Interviewer: The target is a ClpX-type ZB domain-containing protein from Bradyrhizobium, possibly just one domain: MTSDVICSFCRMEAQHVLAIVTAPDGAAAICDECVQVCVQAIAARSPEWLEKHRRFVGELGSSGGFQRE

The starting binder is an antibody Fv: VH: EVQLVQSGAEVKKPGSSVKVSCKASGGSISDYLINWVRQAPGQGLEWMGGIVPILNIINYAQKFQGRVTITADESTSTAYMELSSLRSEDTAVYFCARNDRDNFSYIDIWGQGTMVTVSS VL: QSVLTQPPSASGTPGLRVTISCSGSSSILGKYYVNWYQHLPGTAPKLLIHSDDERPSGVPDRFSGSKSGTSASLAISGLQSEDEADYYCAAFVRNRFAIVFGGGTKLTVL

The two are predicted to dock like this:
Amino acid sequence: MTSDVICSFCRMEAQHVLAIVTAPDGAAAICDECVQVCVQAIAARSPEWLEKHRRFVGELGSSGGFQRE
Amino acid sequence: EVQLVQSGAEVKKPGSSVKVSCKASGGSISDYLINWVRQAPGQGLEWMGGIVPILNIINYAQKFQGRVTITADESTSTAYMELSSLRSEDTAVYFCARNDRDNFSYIDIWGQGTMVTVSS
Amino acid sequence: QSVLTQPPSASGTPGLRVTISCSGSSSILGKYYVNWYQHLPGTAPKLLIHSDDERPSGVPDRFSGSKSGTSASLAISGLQSEDEADYYCAAFVRNRFAIVFGGGTKLTVL
Repeated sequence: MTSDVICSFCRMEAQHVLAIVTAPDGAAAICDECVQVCVQAIAARSPEWLEKHRRFVGELGSSGGFQRE
Repeated sequence: EVQLVQSGAEVKKPGSSVKVSCKASGGSISDYLINWVRQAPGQGLEWMGGIVPILNIINYAQKFQGRVTITADESTSTAYMELSSLRSEDTAVYFCARNDRDNFSYIDIWGQGTMVTVSS
Repeated sequence: QSVLTQPPSASGTPGLRVTISCSGSSSILGKYYVNWYQHLPGTAPKLLIHSDDERPSGVPDRFSGSKSGTSASLAISGLQSEDEADYYCAAFVRNRFAIVFGGGTKLTVL
């Protein structure tokens, strides 16, 4: 059984990651690990964005659909 | 066969900067993770940062954040590491290193190393 | 501040077996593969083992790797004088695109 979806960032196959998100046209995909890499890259460029992102993540946890780590 | 060929040894004064190059001979660097790793005398291997040129992803170890700049020139298949505000403890051999292309899980090619000596 | 902990030194007798340990947190060794590099001072490091226990072509089969929980081991059987080197465990921390190295183990062959 061969998965034809790989992370466009780190090339890890979908079956070996926690989650993978694909673009609507299937042209790109990103795994859960690389989402965290992207957060770090954006945060390095904008402390303001990081502060907003921290609040956004906190609101997801308070809605009950996301457990805090 | 791909080789990573680094620029030659350098002697620098405290407070100056050094820029080390790493050219991929016989291949491209664009879709690879290229790392910089150093070893000071009597010390272990220390990761400094890395770049994936085609993704424009650059990560630095916290210890070097603000002093290190890693860049790449895809047209010449060359990565660069610049370390500023040099101190004597920055005396080390500096390596570039390329991770496997499949999923970046391990380093498969090392450069030969560049000795940088920081002294008055 | 090594995230991966190795003994600073080890010794072994020619022809016998030696092991070098590497330990780390569950967030590193419990999640990511361990790789092993051999480093002879004055040369570039060399890949010995990747993905916990995979030996690349050209590495003698007397080198082996294993991992259980948060502990990994490099074993060298049939120890030879040329095996005297520094050995580093390492992991690629995917969610940071970063490599962590152990502190290294200097192996002496007596």

Where does it sit?

Designer: On a loop spanning F9 to M12 and a helix bearing E33, C34, Q36, V37 and Q40. Target residues are unprefixed, H: and L: mark the heavy and light chains, and numbering is sequential along each. Nothing is measured in a lab; every structure and effect comes from a prediction model.

Interviewer: Take H:L55Y/H:N56I/L:R96Y. In CDR-H2, H:L55 rests on F9 and H:N56 has no steady partner; in CDR-L3, L:R96 grazes V37 and Q40.

Designer: Computed binding drops sharply, with no reliable pose. Tyrosine may crowd F9, but the mutations can't be separated. The start remains the incumbent, our best so far.

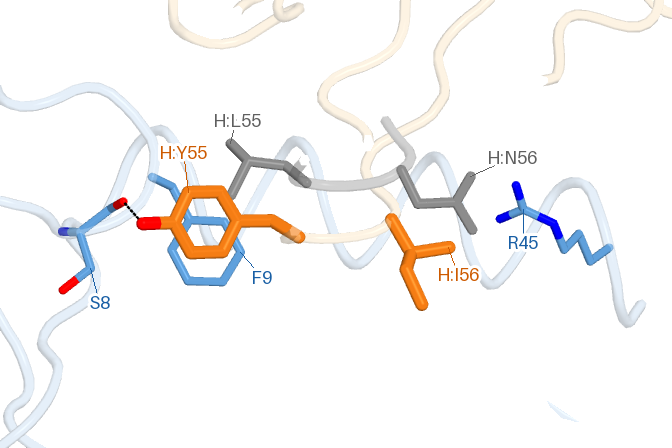
H:L55Y/H:N56I near S8, F9 and R45, with old side chains gray, new ones orange and target residues blue. Throughout, dashed lines are the polar contacts of just the one model drawn; the description keeps to bonds found in a majority of the models.

Interviewer: What about H:D102Q/L:R94W/L:R96Y? H:D102 in CDR-H3 brushes C10 and R11, while L:R94 lies against C10, M12 and E33.

Designer: This is predicted to impair binding severely, again leaving no dependable placement. Tryptophan may be a poor substitute for a flexible, positive side chain beside acidic E33.

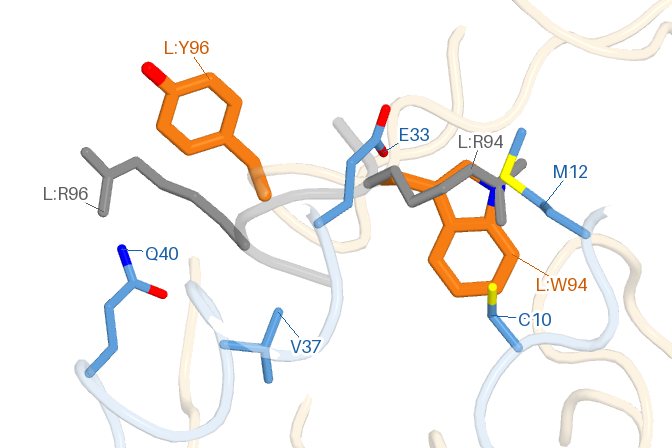
L:R94W/L:R96Y with C10, M12, E33, V37 and Q40.

Interviewer: And H:N56D/H:D100S/H:R101K? Of these, only H:R101 has steady contact, a backbone hydrogen bond to R11 that puts two positive charges close together.

Designer: Computed binding goes up, making this the incumbent. H:D56 gains a salt bridge and backbone hydrogen bond with R45. H:K101 keeps the bond to R11 and packs against it, H:S100 stays unengaged, and L:R94 gains a salt bridge to E33. Better charge pairing probably contributes.

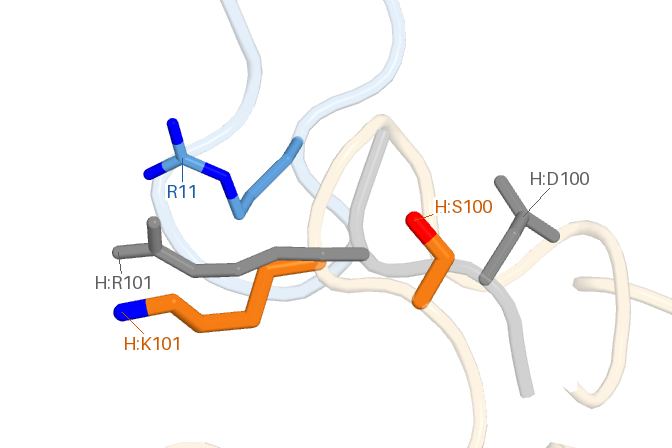
H:R101K/H:D100S beside R11.

Interviewer: H:F104 sits on C10, and L:R94 now touches V17 too. What does H:F104W/L:R94S do?

Designer: It is predicted to destabilize the complex greatly, and no trustworthy pose emerges. Serine lacks the reach and charge to pair with E33, and tryptophan may be too bulky.

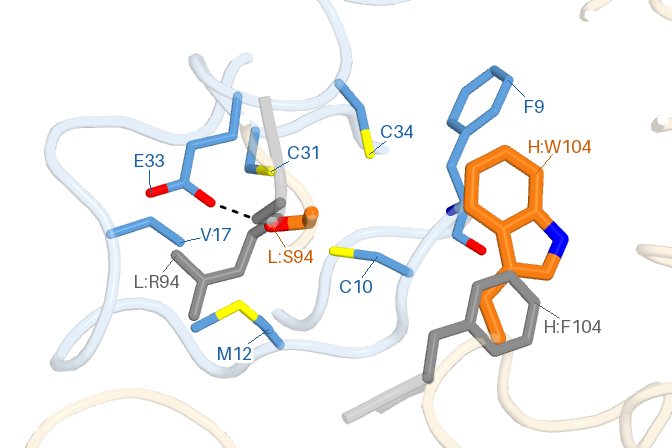
L:R94S/H:F104W around F9, C10, M12, V17 and E33.

Interviewer: Consider H:K101E/L:F92W. The lysine meets R11, and L:F92 in CDR-L3 has no lasting contact.

Designer: The pair is predicted to improve binding and joins the incumbent. H:E101 retains the backbone bond, and L:W92 reaches C10. H:N103 now packs against R11, while H:F104 forms a backbone-to-backbone hydrogen bond with C10. Removing a positive charge near R11 and adding a larger ring may both help.

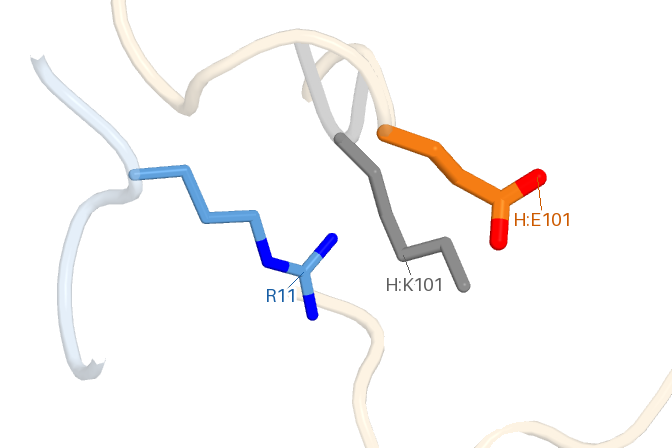
H:K101E beside R11.

Interviewer: How about L:Y33D/L:I99W? L:Y33 in CDR-L1 skims M12 and H16; L:I99 holds nothing on the target.

Designer: Computed binding falls steeply. Neither replacement engages the target, those new H:N103 and H:F104 contacts vanish, and L:K31 loses its salt bridge to E33. The loops may have shifted.

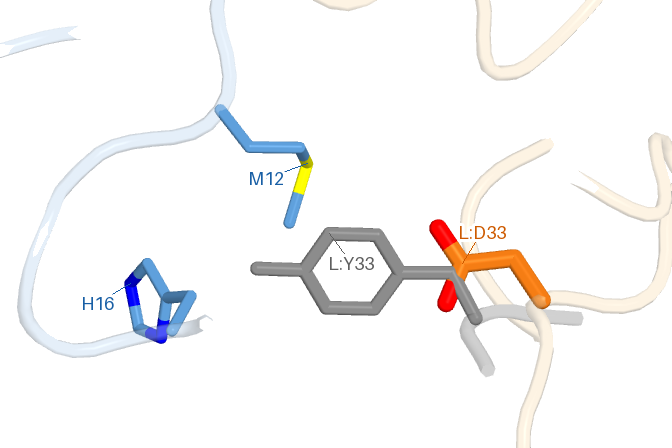
L:Y33D near M12 and H16.

Interviewer: Then H:L55F/L:Y32H/L:Y33G? Alongside the leucine on F9 and L:Y33 near M12, this changes L:Y32, which packs against and hydrogen-bonds to E33.

Designer: A large destabilization is predicted, without a credible pose. Histidine may not reach E33 as tyrosine does, and glycine strips away a ring while loosening the loop.

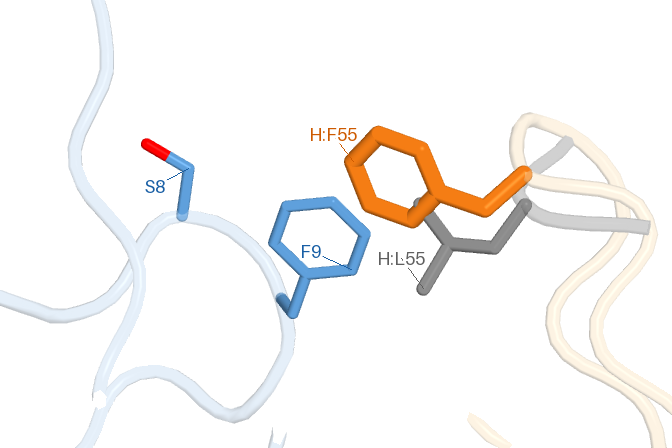
H:L55F near S8 and F9.

Interviewer: H:I57 covers F9 and V37, while L:K31 and L:Y32 hold E33. What of H:I57Q/L:K31Q/L:Y32R?

Designer: Computed binding goes far down, and the placement becomes uncertain. Glutamine probably suits that hydrophobic patch poorly, and at L:31 it cannot form a salt bridge.

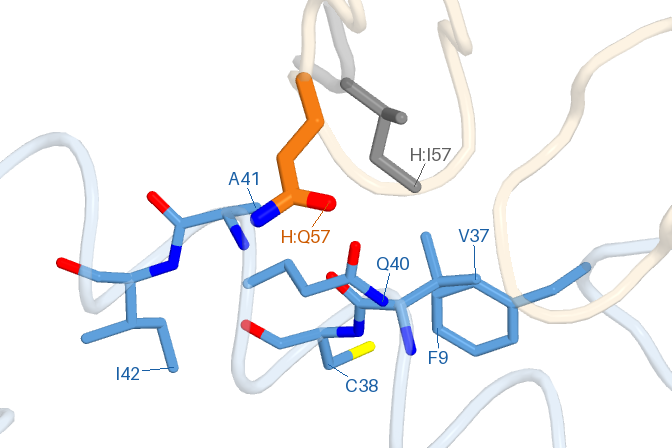
H:I57Q laid onto the incumbent's pose, near F9, V37, Q40 and A41.

Interviewer: Take L:Y33F/L:E54K/L:V93I. The tyrosine only grazes M12 and H16, and the others, in CDR-L2 and CDR-L3, lack steady contacts.

Designer: This candidate is predicted to stabilize the complex and becomes the incumbent. L:F33 packs against M12 and H16, and L:R94 gains packing on V17; L:K54 and L:I93 remain unengaged. Losing the hydroxyl may let the ring settle closer, though the other mutations could act indirectly.

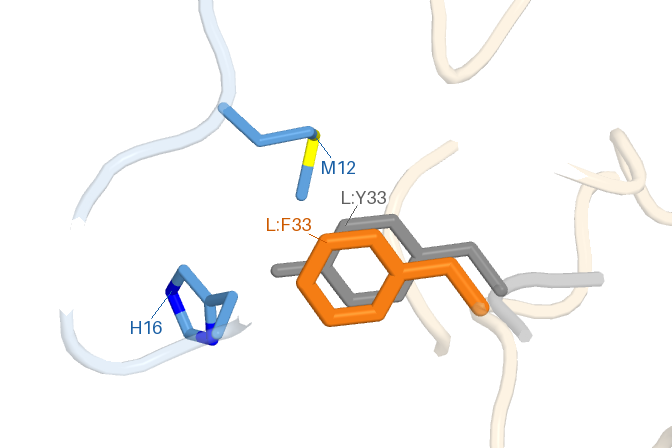
L:Y33F with M12 and H16.

Interviewer: What happens with H:E101Y/L:Y32R, at the backbone bond to R11 and the hydrogen bond to E33?

Designer: Down goes computed binding. H:Y101 keeps its bond and leans on R11, and L:R32 forms a salt bridge to E33. But L:K31 loses its own, and L:R94 loses a hydrogen bond to the H16 backbone. The arginine may merely displace an existing partner.

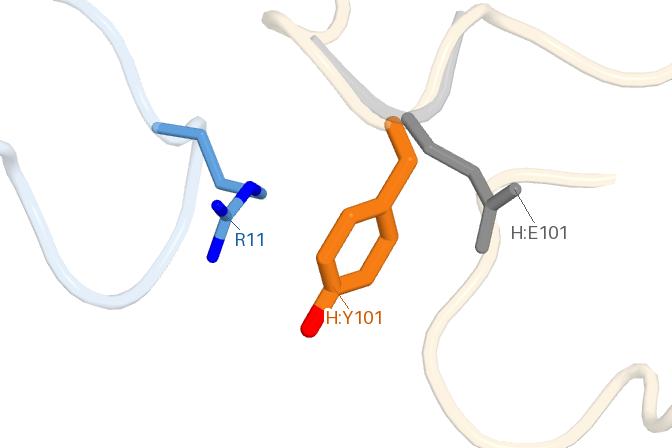
H:E101Y beside R11.

Interviewer: And L:K31R/L:F33Y/L:R96Y? These residues currently pair with E33, pack on M12 and H16, and hydrogen-bond to Q40, respectively.

Designer: The set is predicted to impair binding. L:R31 hardly reaches E33. L:Y33 keeps M12 and hydrogen-bonds to H16, L:Y96 only packs against Q40, and L:R94 loses H16 and V17. Keeping a charge evidently needn't preserve its salt bridge.

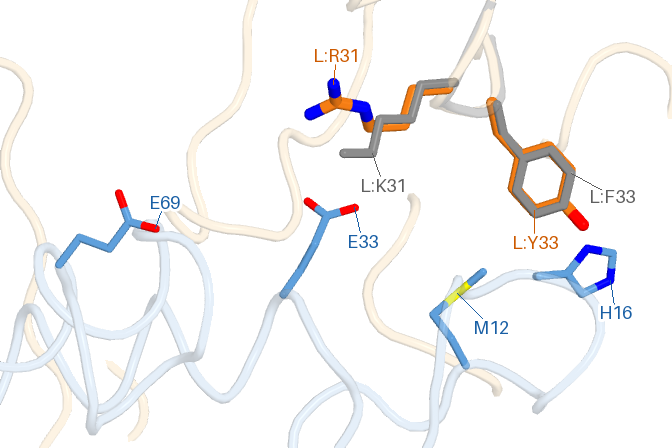
L:F33Y/L:K31R with M12, H16, E33 and E69.

Interviewer: H:D56 pairs with R45, H:F104 contacts F9 and C10, and L:L29 in CDR-L1 has no steady partner. What about H:D56N/H:F104L/L:L29I?

Designer: Computed binding is essentially unchanged, so the incumbent stays. H:N56 keeps the backbone bond without the salt bridge, and L:I29 stays unengaged. H:L104 keeps its C10 packing and backbone bond but loses F9, and L:F97 slips off C10. Those lost contacts appear dispensable here.

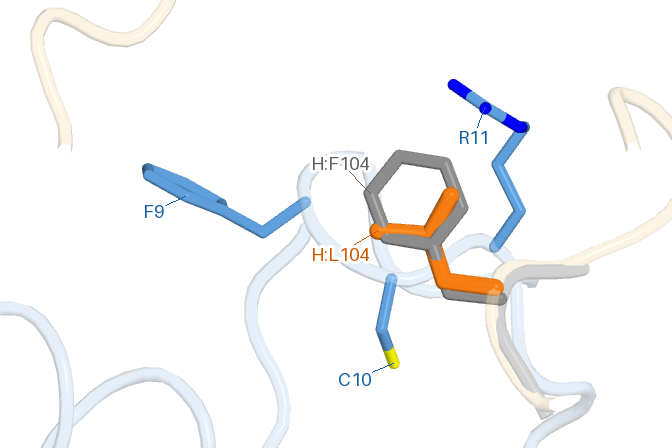
H:F104L with F9, C10 and R11.

Interviewer: Consider H:E101Q/H:F104A/L:F33I, at the contacts with R11, with F9 and C10, and with M12 and H16.

Designer: Severe impairment is predicted, with no convincing pose. Alanine may leave a gap that leucine fills, and isoleucine lacks the flat ring that lies against M12 and H16.

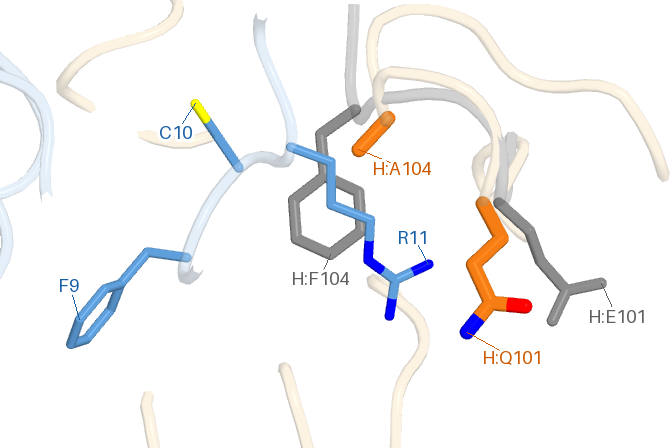
H:F104A/H:E101Q laid onto the incumbent's pose, near F9, C10 and R11.

Interviewer: H:N103 lies against R11 and M12, and L:F97 spans C10, C34 and V37. How does H:N103K/L:F97L fare?

Designer: It is predicted to destabilize the complex substantially. H:K103 keeps M12 and gains a salt bridge to E13 but leaves R11, while L:L97 retains only V37. The new charge pair apparently cannot repay the lost packing.

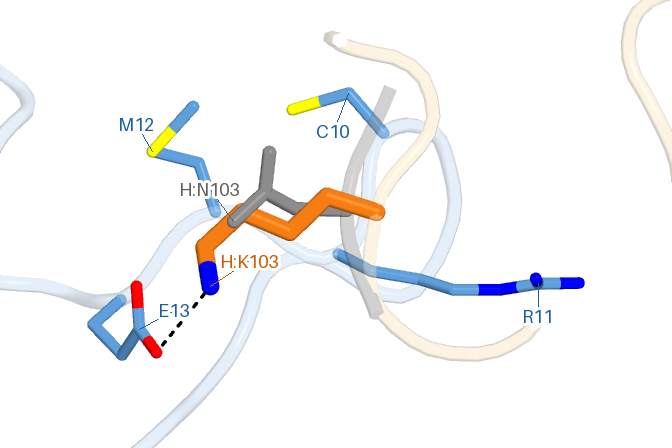
H:N103K with C10, R11, M12 and E13.

Interviewer: And H:D56E/H:N59D/L:N95D? H:D56 holds R45, and H:N59 has no steady contact. L:N95 packs on E33 and Q36, hydrogen-bonds to Q36, and makes backbone bonds with E33 and Q40.

Designer: Computed binding plunges. H:E56 preserves both R45 interactions, and H:D59 just brushes Q40. L:D95 keeps its packing and backbone bonds, but loses the Q36 hydrogen bond and puts negative charge beside E33, the likeliest cause.

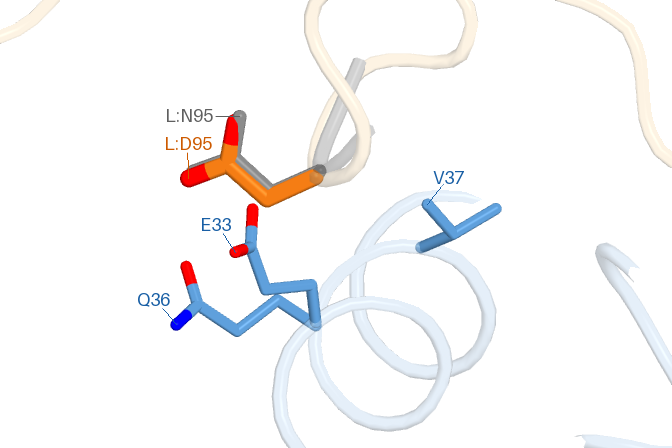
L:N95D with E33, Q36 and V37.

Interviewer: Which design comes out best?

Designer: The one carrying H:N56D/H:D100S/H:R101E/L:Y33F/L:E54K/L:F92W/L:V93I. Its computed binding is far above the start's, with a confidently modelled interface that also pairs H:D31 with R11.

Its sequence is: VH: EVQLVQSGAEVKKPGSSVKVSCKASGGSISDYLINWVRQAPGQGLEWMGGIVPILDIINYAQKFQGRVTITADESTSTAYMELSSLRSEDTAVYFCARNSEDNFSYIDIWGQGTMVTVSS VL: QSVLTQPPSASGTPGLRVTISCSGSSSILGKYFVNWYQHLPGTAPKLLIHSDDKRPSGVPDRFSGSKSGTSASLAISGLQSEDEADYYCAAWIRNRFAIVFGGGTKLTVL

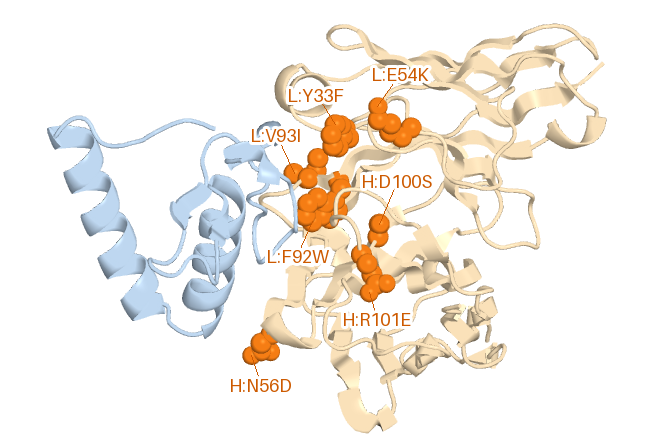
The whole final complex, target pale blue and binder pale orange, with side chains that differ from the start as orange spheres.

Interviewer: So what does this target want from a binder?

Designer: Since mutations come in groups, individual roles are inferred. The predictions favor hydrophobic cover: aliphatic H:L55 and H:I57 on F9 and V37, aromatic L:W92 and L:F97 around C10, and L:F33 on M12 and H16. At H:104, phenylalanine or leucine serves, with the backbone bonded to C10.

Around E33, they favor positive L:K31 and L:R94, hydrogen-bonding L:Y32 and neutral L:N95, with L:R96 bonding to Q40. Near R11, they favor acidic H:E101 and neutral H:N103. At H:56, the backbone bond to R45 seems to matter more than the charge.

They disfavor like charges beside E33 or R11, rings at H:55, tiny or oversized residues at H:104, loss of the ring at L:33 or L:97, and new salt bridges that cost established contacts.